# Side-chain changes in a minibinder against a Bacteroidota HMA domain-containing protein

The target is an HMA domain-containing protein from Bacteroidota.

Target sequence: MIEVFRTNIDTVKEAAVMAGKLAEKLPGSRINFDLEDCDRVLRVEAAFVCPEEVRGLLLASGYHCERLD

Starting binder, the first template: SKEEEYEILEDILLELAENGREAKENGDEEELEELFEEAFYIFLEIENSPKAQIYFYAAAALVSREALEEKIEEAKEKGADTALEILEDVLEDQ

Computed backbone of the complex, before any changes:
């Protein structure tokens, strides 16, 4: 299962730090950022992905997160 | 193609960062340092890739100050400016 999100994460450092937090909270997930995309895309791949949990984790770090359908 | 070669190296770098996190959780410092060294040399081939920069940053964030300082000196010697910038940034956060 892959869920895709629009974010406002702009830098390599921010993306790397956020990926570490996501990996810690979502064990067994693969976390990918695409900062070249105009939507600053976050992809979360796992057996199950709760979009509200992902959104909450980004919001807690001060980032916007919107599920892309 | 060159784009396919970058994608392969980016995928390897991602795996190295993921395996590094697992090694750190297991307390396997020796494996963690080996994974970081591999990540460093792979990253030198694709320093301009934003995905590679994210994955290398993630790998570097797992290792000791001593390991960071060692690769900082090597990055300076090789003129690897992007690797150096990332390593110094990680070190500052420690």
């Amino acid at each position: 299962m892959i869920e895709v999100f629009r974010t406002n994460i702009d830098t390599v450092k921010e993306a790397a730090v956020m990926a570490g937090k996501l990996a810690e909270k979502l064990p067994g997930s693969r976390i990918n950022f695409d900062l070249e995309d105009c939507d600053r895309v976050l992809r979360v791949e796992a057996a199950f992905v709760c979009p509200e949990e992902v959104r909450g984790l980004l919001l807690a770090s001060g980032y916007h997160c919107e599920r892309l359908d | 193609s060159k784009e396919e070669e970058y994608e392969i190296l980016e995928d390897i770098l991602l795996e190295l960062a993921e395996n590094g996190r697992e090694a750190k959780e297991n307390g396997d410092e020796e494996e963690l340092e080996e994974l970081f060294e591999e990540a460093f040399y792979i990253f030198l081939e694709i320093e301009n890739s934003p995905k590679a920069q994210i994955y290398f940053y993630a790998a570097a964030a797992l290792v000791s100050r001593e390991a960071l300082e060692e690769k900082i000196e090597e990055a300076k010697e090789k003129g690897a400016d992007t690797a150096l910038e990332i390593l110094e940034d990680v070190l500052e956060d420690q």

All structures and changes in binding described here are predicted by computation, and none is measured.

## A to D at position 58

A58, in the binder's third helix, only grazes the target's A16. Changing it to D leaves predicted binding about the same. The longer side chain rests against A16, but this small gain in contact may be offset by the cost of placing a carboxylate beside a nonpolar residue. The template is retained.

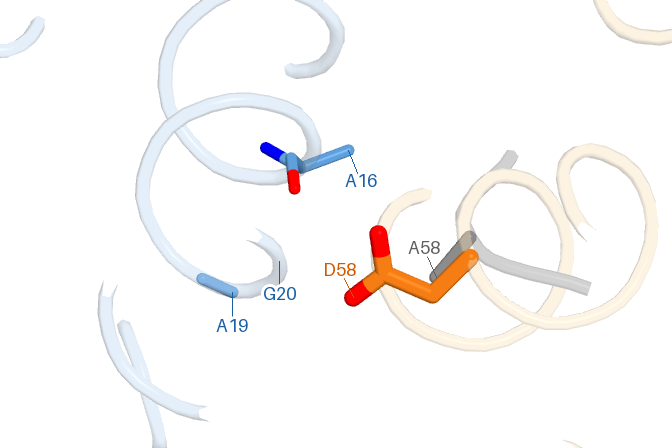
A to D at position 58 beside target A16, A19 and G20, with the old side chain gray, the new one orange and the target's residues blue. The close-ups each come from a single predicted structure, whose polar contacts are dashed; only those that persist from model to model count as bonds in the text.

## E to Q at position 18

E18, in the binder's first helix, forms a salt bridge with R30 on a target strand. If Q is introduced, predicted binding is impaired. The amide still lies against R30 and makes a hydrogen bond to the backbone of target S29, but this neutral interaction apparently cannot replace the charge pair. E18 stays.

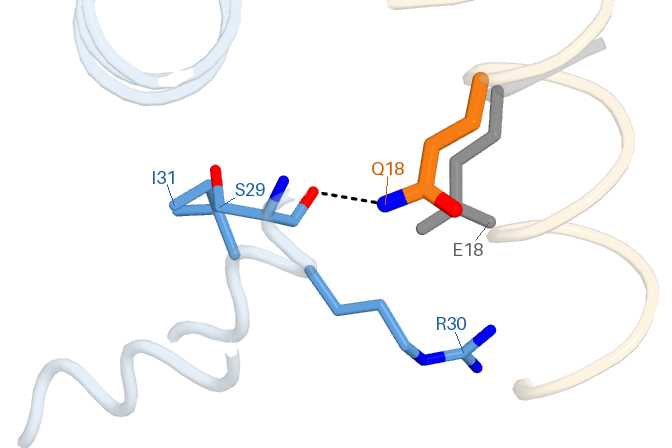
E to Q at position 18, with target S29, R30 and I31.

## K to L at position 51

The binder's K51, in the third helix, lies against the target's D34. With L in its place, predicted binding drops steeply, and the complex cannot be modelled reliably. Leucine probably suits this acidic spot poorly because it offers the carboxylate neither an opposite charge nor a hydrogen-bond donor. The change is discarded.

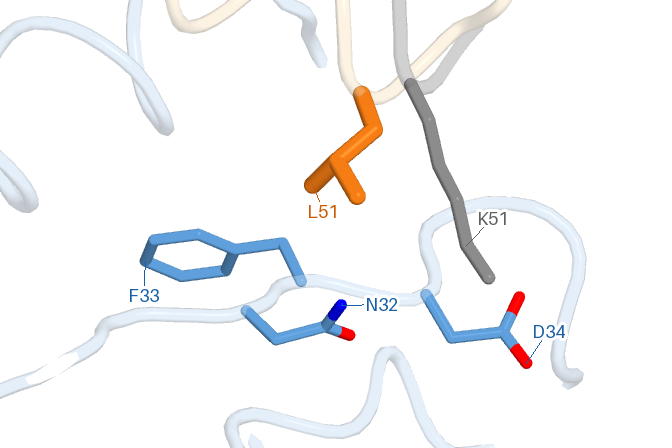
K to L at position 51, with target N32, F33 and D34.

## Y to D at position 57

Y57 of the binder's third helix leans on K13 and A16 in the target's helix. The mutant bearing D is expected to engage the target far less tightly than the template does. No dependable bound arrangement emerges. Although aspartate could in principle pair with lysine, it lacks the ring's broad surface, which likely matters more here. Y57 is kept.

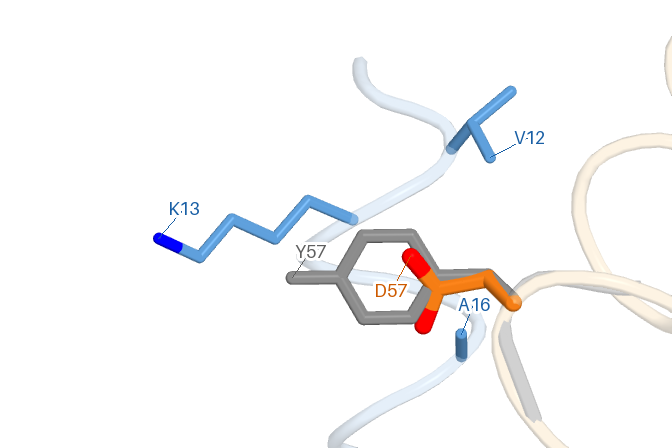
Y to D at position 57, laid onto the earlier design's pose, with target V12, K13 and A16.

## Y to R at position 57

The next mutant puts R in place of the same tyrosine that covers target K13 and A16. Its computed binding is judged far worse than the template's, and its placement on the target is again uncertain. Arginine may be repelled by K13, but since both charges fare badly, the simpler inference is that the site favors a large, uncharged ring. The template is unchanged.

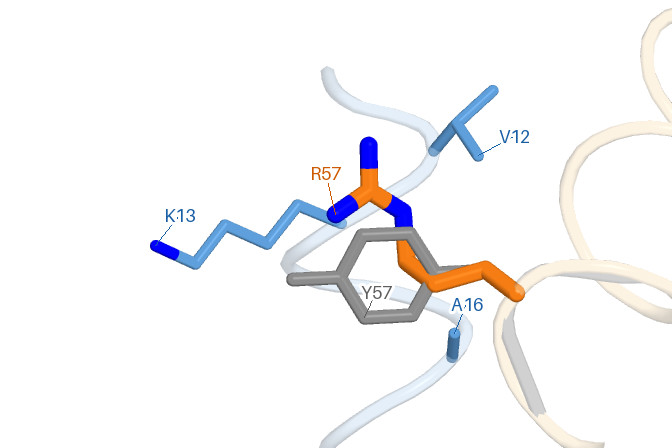
Y to R at position 57, laid onto the earlier design's pose, with target V12, K13 and A16.

## P to K at position 50

P50, in the binder's third helix, touches E36 in a target loop. With K here, predicted affinity improves greatly. The lysine contacts the same glutamate, without a defined salt bridge. A positive charge near the acidic D34 and E36 plausibly helps, and removing proline may also let the helix settle differently. This mutant becomes the template.

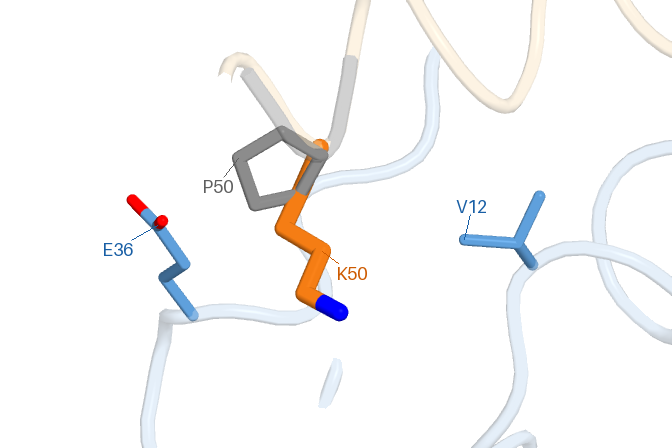
P to K at position 50, with target V12 and E36.

## R to S at position 21

The binder's R21 reaches from the first helix to A23 on the target's helix. Changing it to S greatly weakens predicted binding. Serine scarcely reaches A23, which suggests that arginine's long chain supplies useful packing, although so small a contact hardly accounts for the size of the loss. R21 remains.

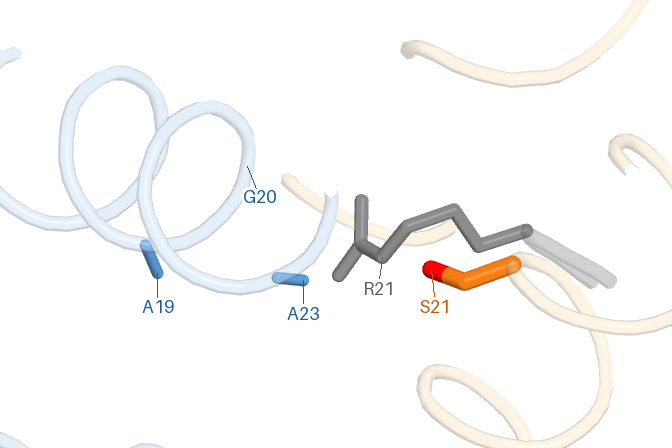
R to S at position 21, with target A19, G20 and A23.

## Y to D at position 57, alongside K50

In the template carrying K50, the binder's Y57 covers target V12 as well as K13 and A16. If D is introduced, predicted binding is severely impaired, and once more there is no trustworthy model of the complex. The gain at position 50 does not appear to make the ring dispensable, and the tyrosine stays.

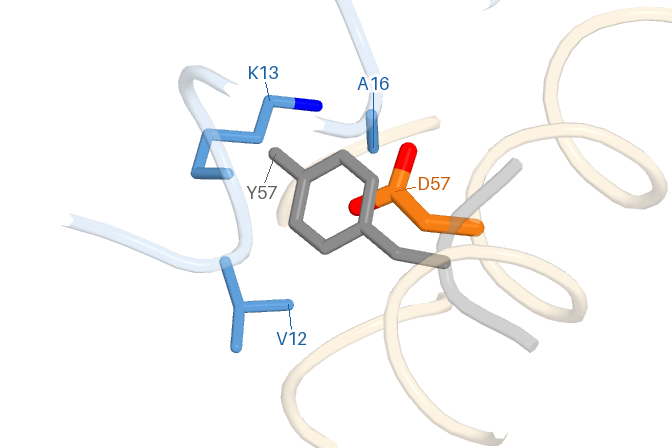
Y to D at position 57 in the K50 template, with target V12, K13 and A16.

## E to R at position 15

E15, in the binder's first helix, makes only glancing contact with target R30. On changing it to R, predicted binding goes down. The new side chain brings a positive charge close to R30, so repulsion probably replaces a mild attraction. Even a residue with little direct contact can matter through its charge. E15 is retained.

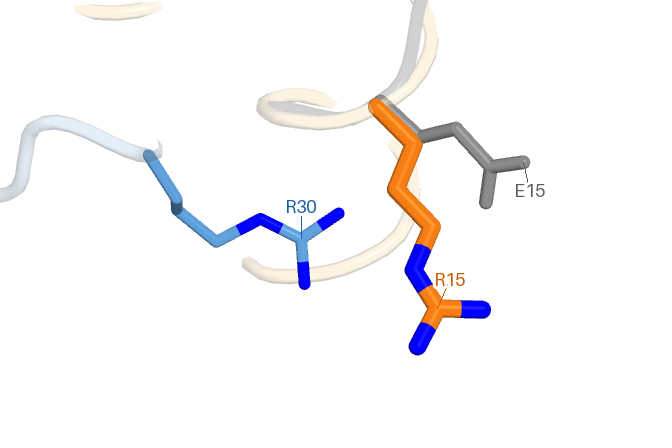
E to R at position 15, with target R30.

## L to A at position 14

L14, one residue earlier in the binder, packs against target R30. The mutant bearing A is modelled as binding less tightly than the template. Alanine keeps no consistent contact with the target. Arginine has a hydrocarbon stem as well as a charged tip, and leucine likely provides a nonpolar surface for it to rest on. The change is dropped.

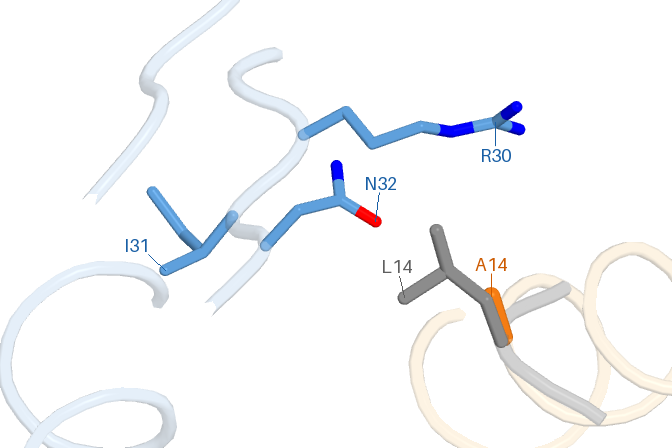
L to A at position 14, with target R30, I31 and N32.

## A to M at position 61

A61, farther along the binder's third helix, has no lasting contact with the target. The M mutant is judged better than the template in predicted binding. Methionine reaches target A16 and V17, extending the nonpolar contact along their helix. A salt bridge between binder D89 and target K13 disappears, but the added packing seems to outweigh it. M61 joins K50 in the template.

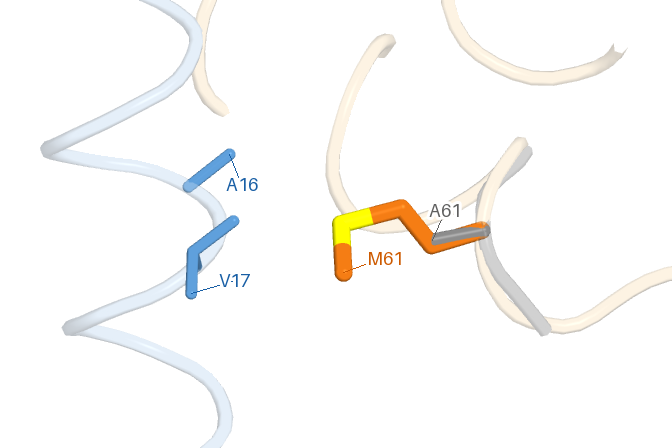
A to M at position 61, with target A16 and V17.

## I to V at position 54

The binder's I54, in the third helix, nestles among target V12, A15, A16 and L35. With V, predicted affinity is roughly maintained. Valine no longer reaches L35 but keeps the other contacts, so a slightly smaller branched hydrocarbon appears sufficient. The template keeps I54.

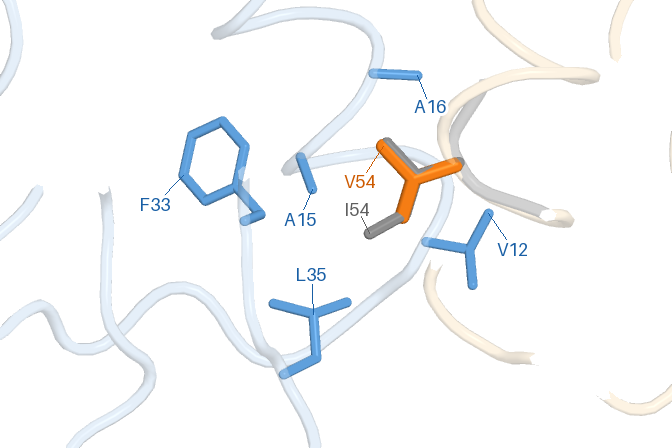
I to V at position 54, with target V12, A15, A16, F33 and L35.

## R to S at position 21, alongside K50 and M61

The binder's R21 still rests on target A23 in the current template. Changing it to S weakens predicted binding, though less drastically than before. Serine has no persistent target contact, again suggesting that reach matters. An approach between the like charges of binder K51 and target R43 also disappears, without rescuing the mutant. R21 is kept.

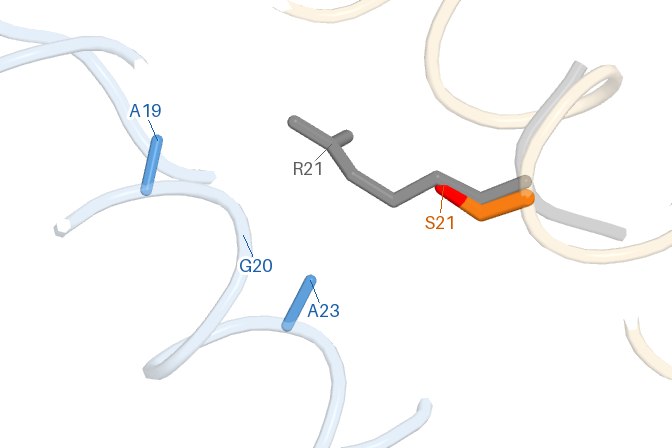
R to S at position 21 in the template with K50 and M61, with target A19, G20 and A23.

## I to Q at position 54

This mutant places Q at the binder's I54, amid target V12, A15, A16 and L35. The predicted result is a severe impairment of binding. Glutamine touches A15 and F33 and forms a hydrogen bond to the F33 backbone, while the contacts with V12, A16 and L35 are lost. Binder K51 again ceases to sit near target R43. Given that valine is tolerated, the likely cost is a polar amide in a hydrophobic pocket, which the hydrogen bond does not repay. I54 stays.

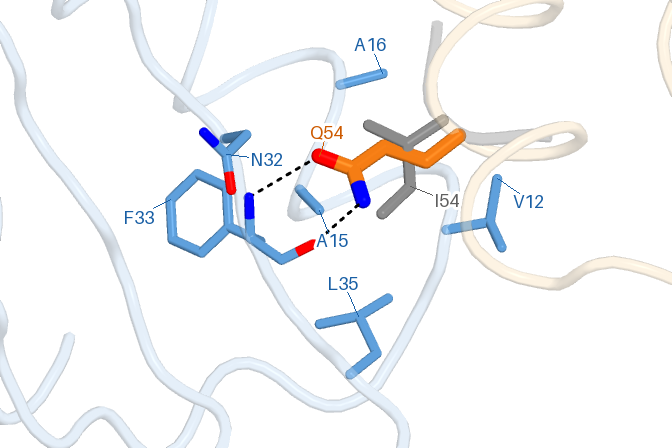
I to Q at position 54, with target V12, A15, A16, N32, F33 and L35.

## Y to Q at position 55

Y55, in the binder's third helix, makes a hydrogen bond to N32 on a target strand. With Q here, predicted binding goes up. Glutamine gives up that bond and only brushes I31 and N32, so its contacts do not explain the gain. Binder K51 no longer lies close to target R43, but that also happens in the two preceding, weaker mutants. Possibly the smaller side chain lets its neighbors fit better. Q55 is carried into the template.

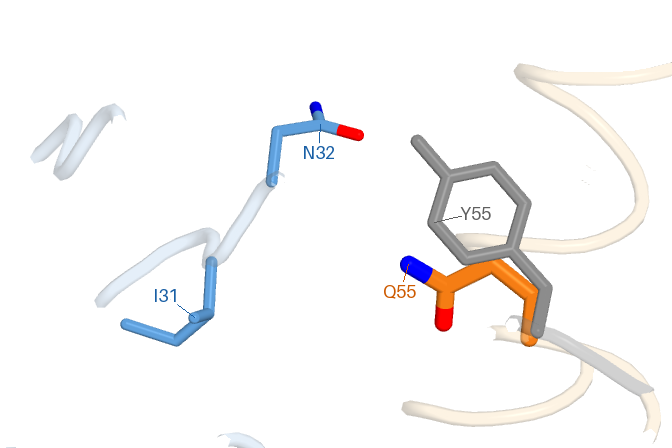
Y to Q at position 55, with target I31 and N32.

## D to N at position 93

D93, in the binder's fifth helix, forms a salt bridge with target K13. The mutant bearing N is predicted to engage the target about as tightly as the template. Asparagine makes a hydrogen bond to the same lysine, so a neutral polar partner seems adequate here, unlike at position 18. The template retains D93.

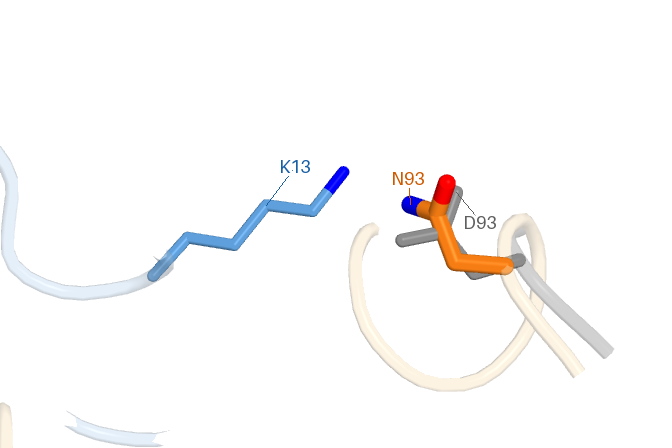
D to N at position 93, with target K13.

## The resulting design

The best design combines P to K at position 50, Y to Q at position 55 and A to M at position 61. Its predicted binding is far better than that of the starting binder, and its interface is modelled with confidence.

Final sequence: SKEEEYEILEDILLELAENGREAKENGDEEELEELFEEAFYIFLEIENSKKAQIQFYAAAMLVSREALEEKIEEAKEKGADTALEILEDVLEDQ

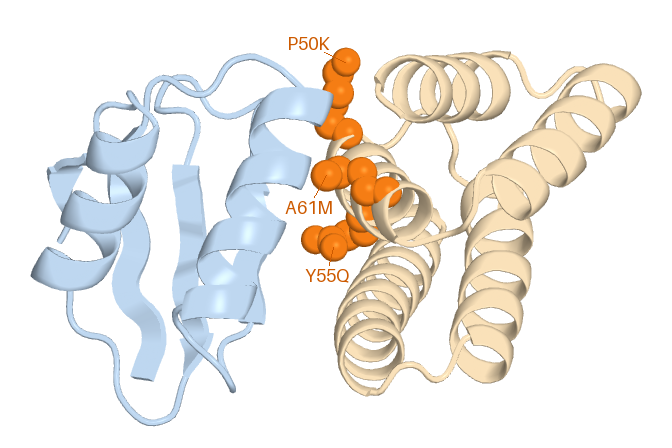
The whole final complex, with the target pale blue, the binder pale orange and the side chains that differ from the start as orange spheres.

## What this target wants from a binder

The predictions favor nonpolar cover for the target's helix from V12 to V17, supplied by the binder's third helix. Position 54 calls for a branched hydrocarbon, I or V, rather than polar Q. Position 57 favors the tyrosine ring over either D or R, and position 61 benefits from the reach of methionine.

Beside the target's acidic D34 and E36, the models prefer lysine at binder positions 50 and 51, over proline and leucine respectively. At position 55 they prefer Q to Y, despite the lost hydrogen bond.

Target R30 is best served, in the predictions, by the binder's L14 for packing and by E15 and E18, both of which form salt bridges with it in the final model. Shortening L14, making position 15 positive and neutralizing E18 are all disfavored, as is replacing the long R21 with serine opposite target A23. Binder positions 58 and 93 appear more forgiving, accepting A or D and D or N respectively.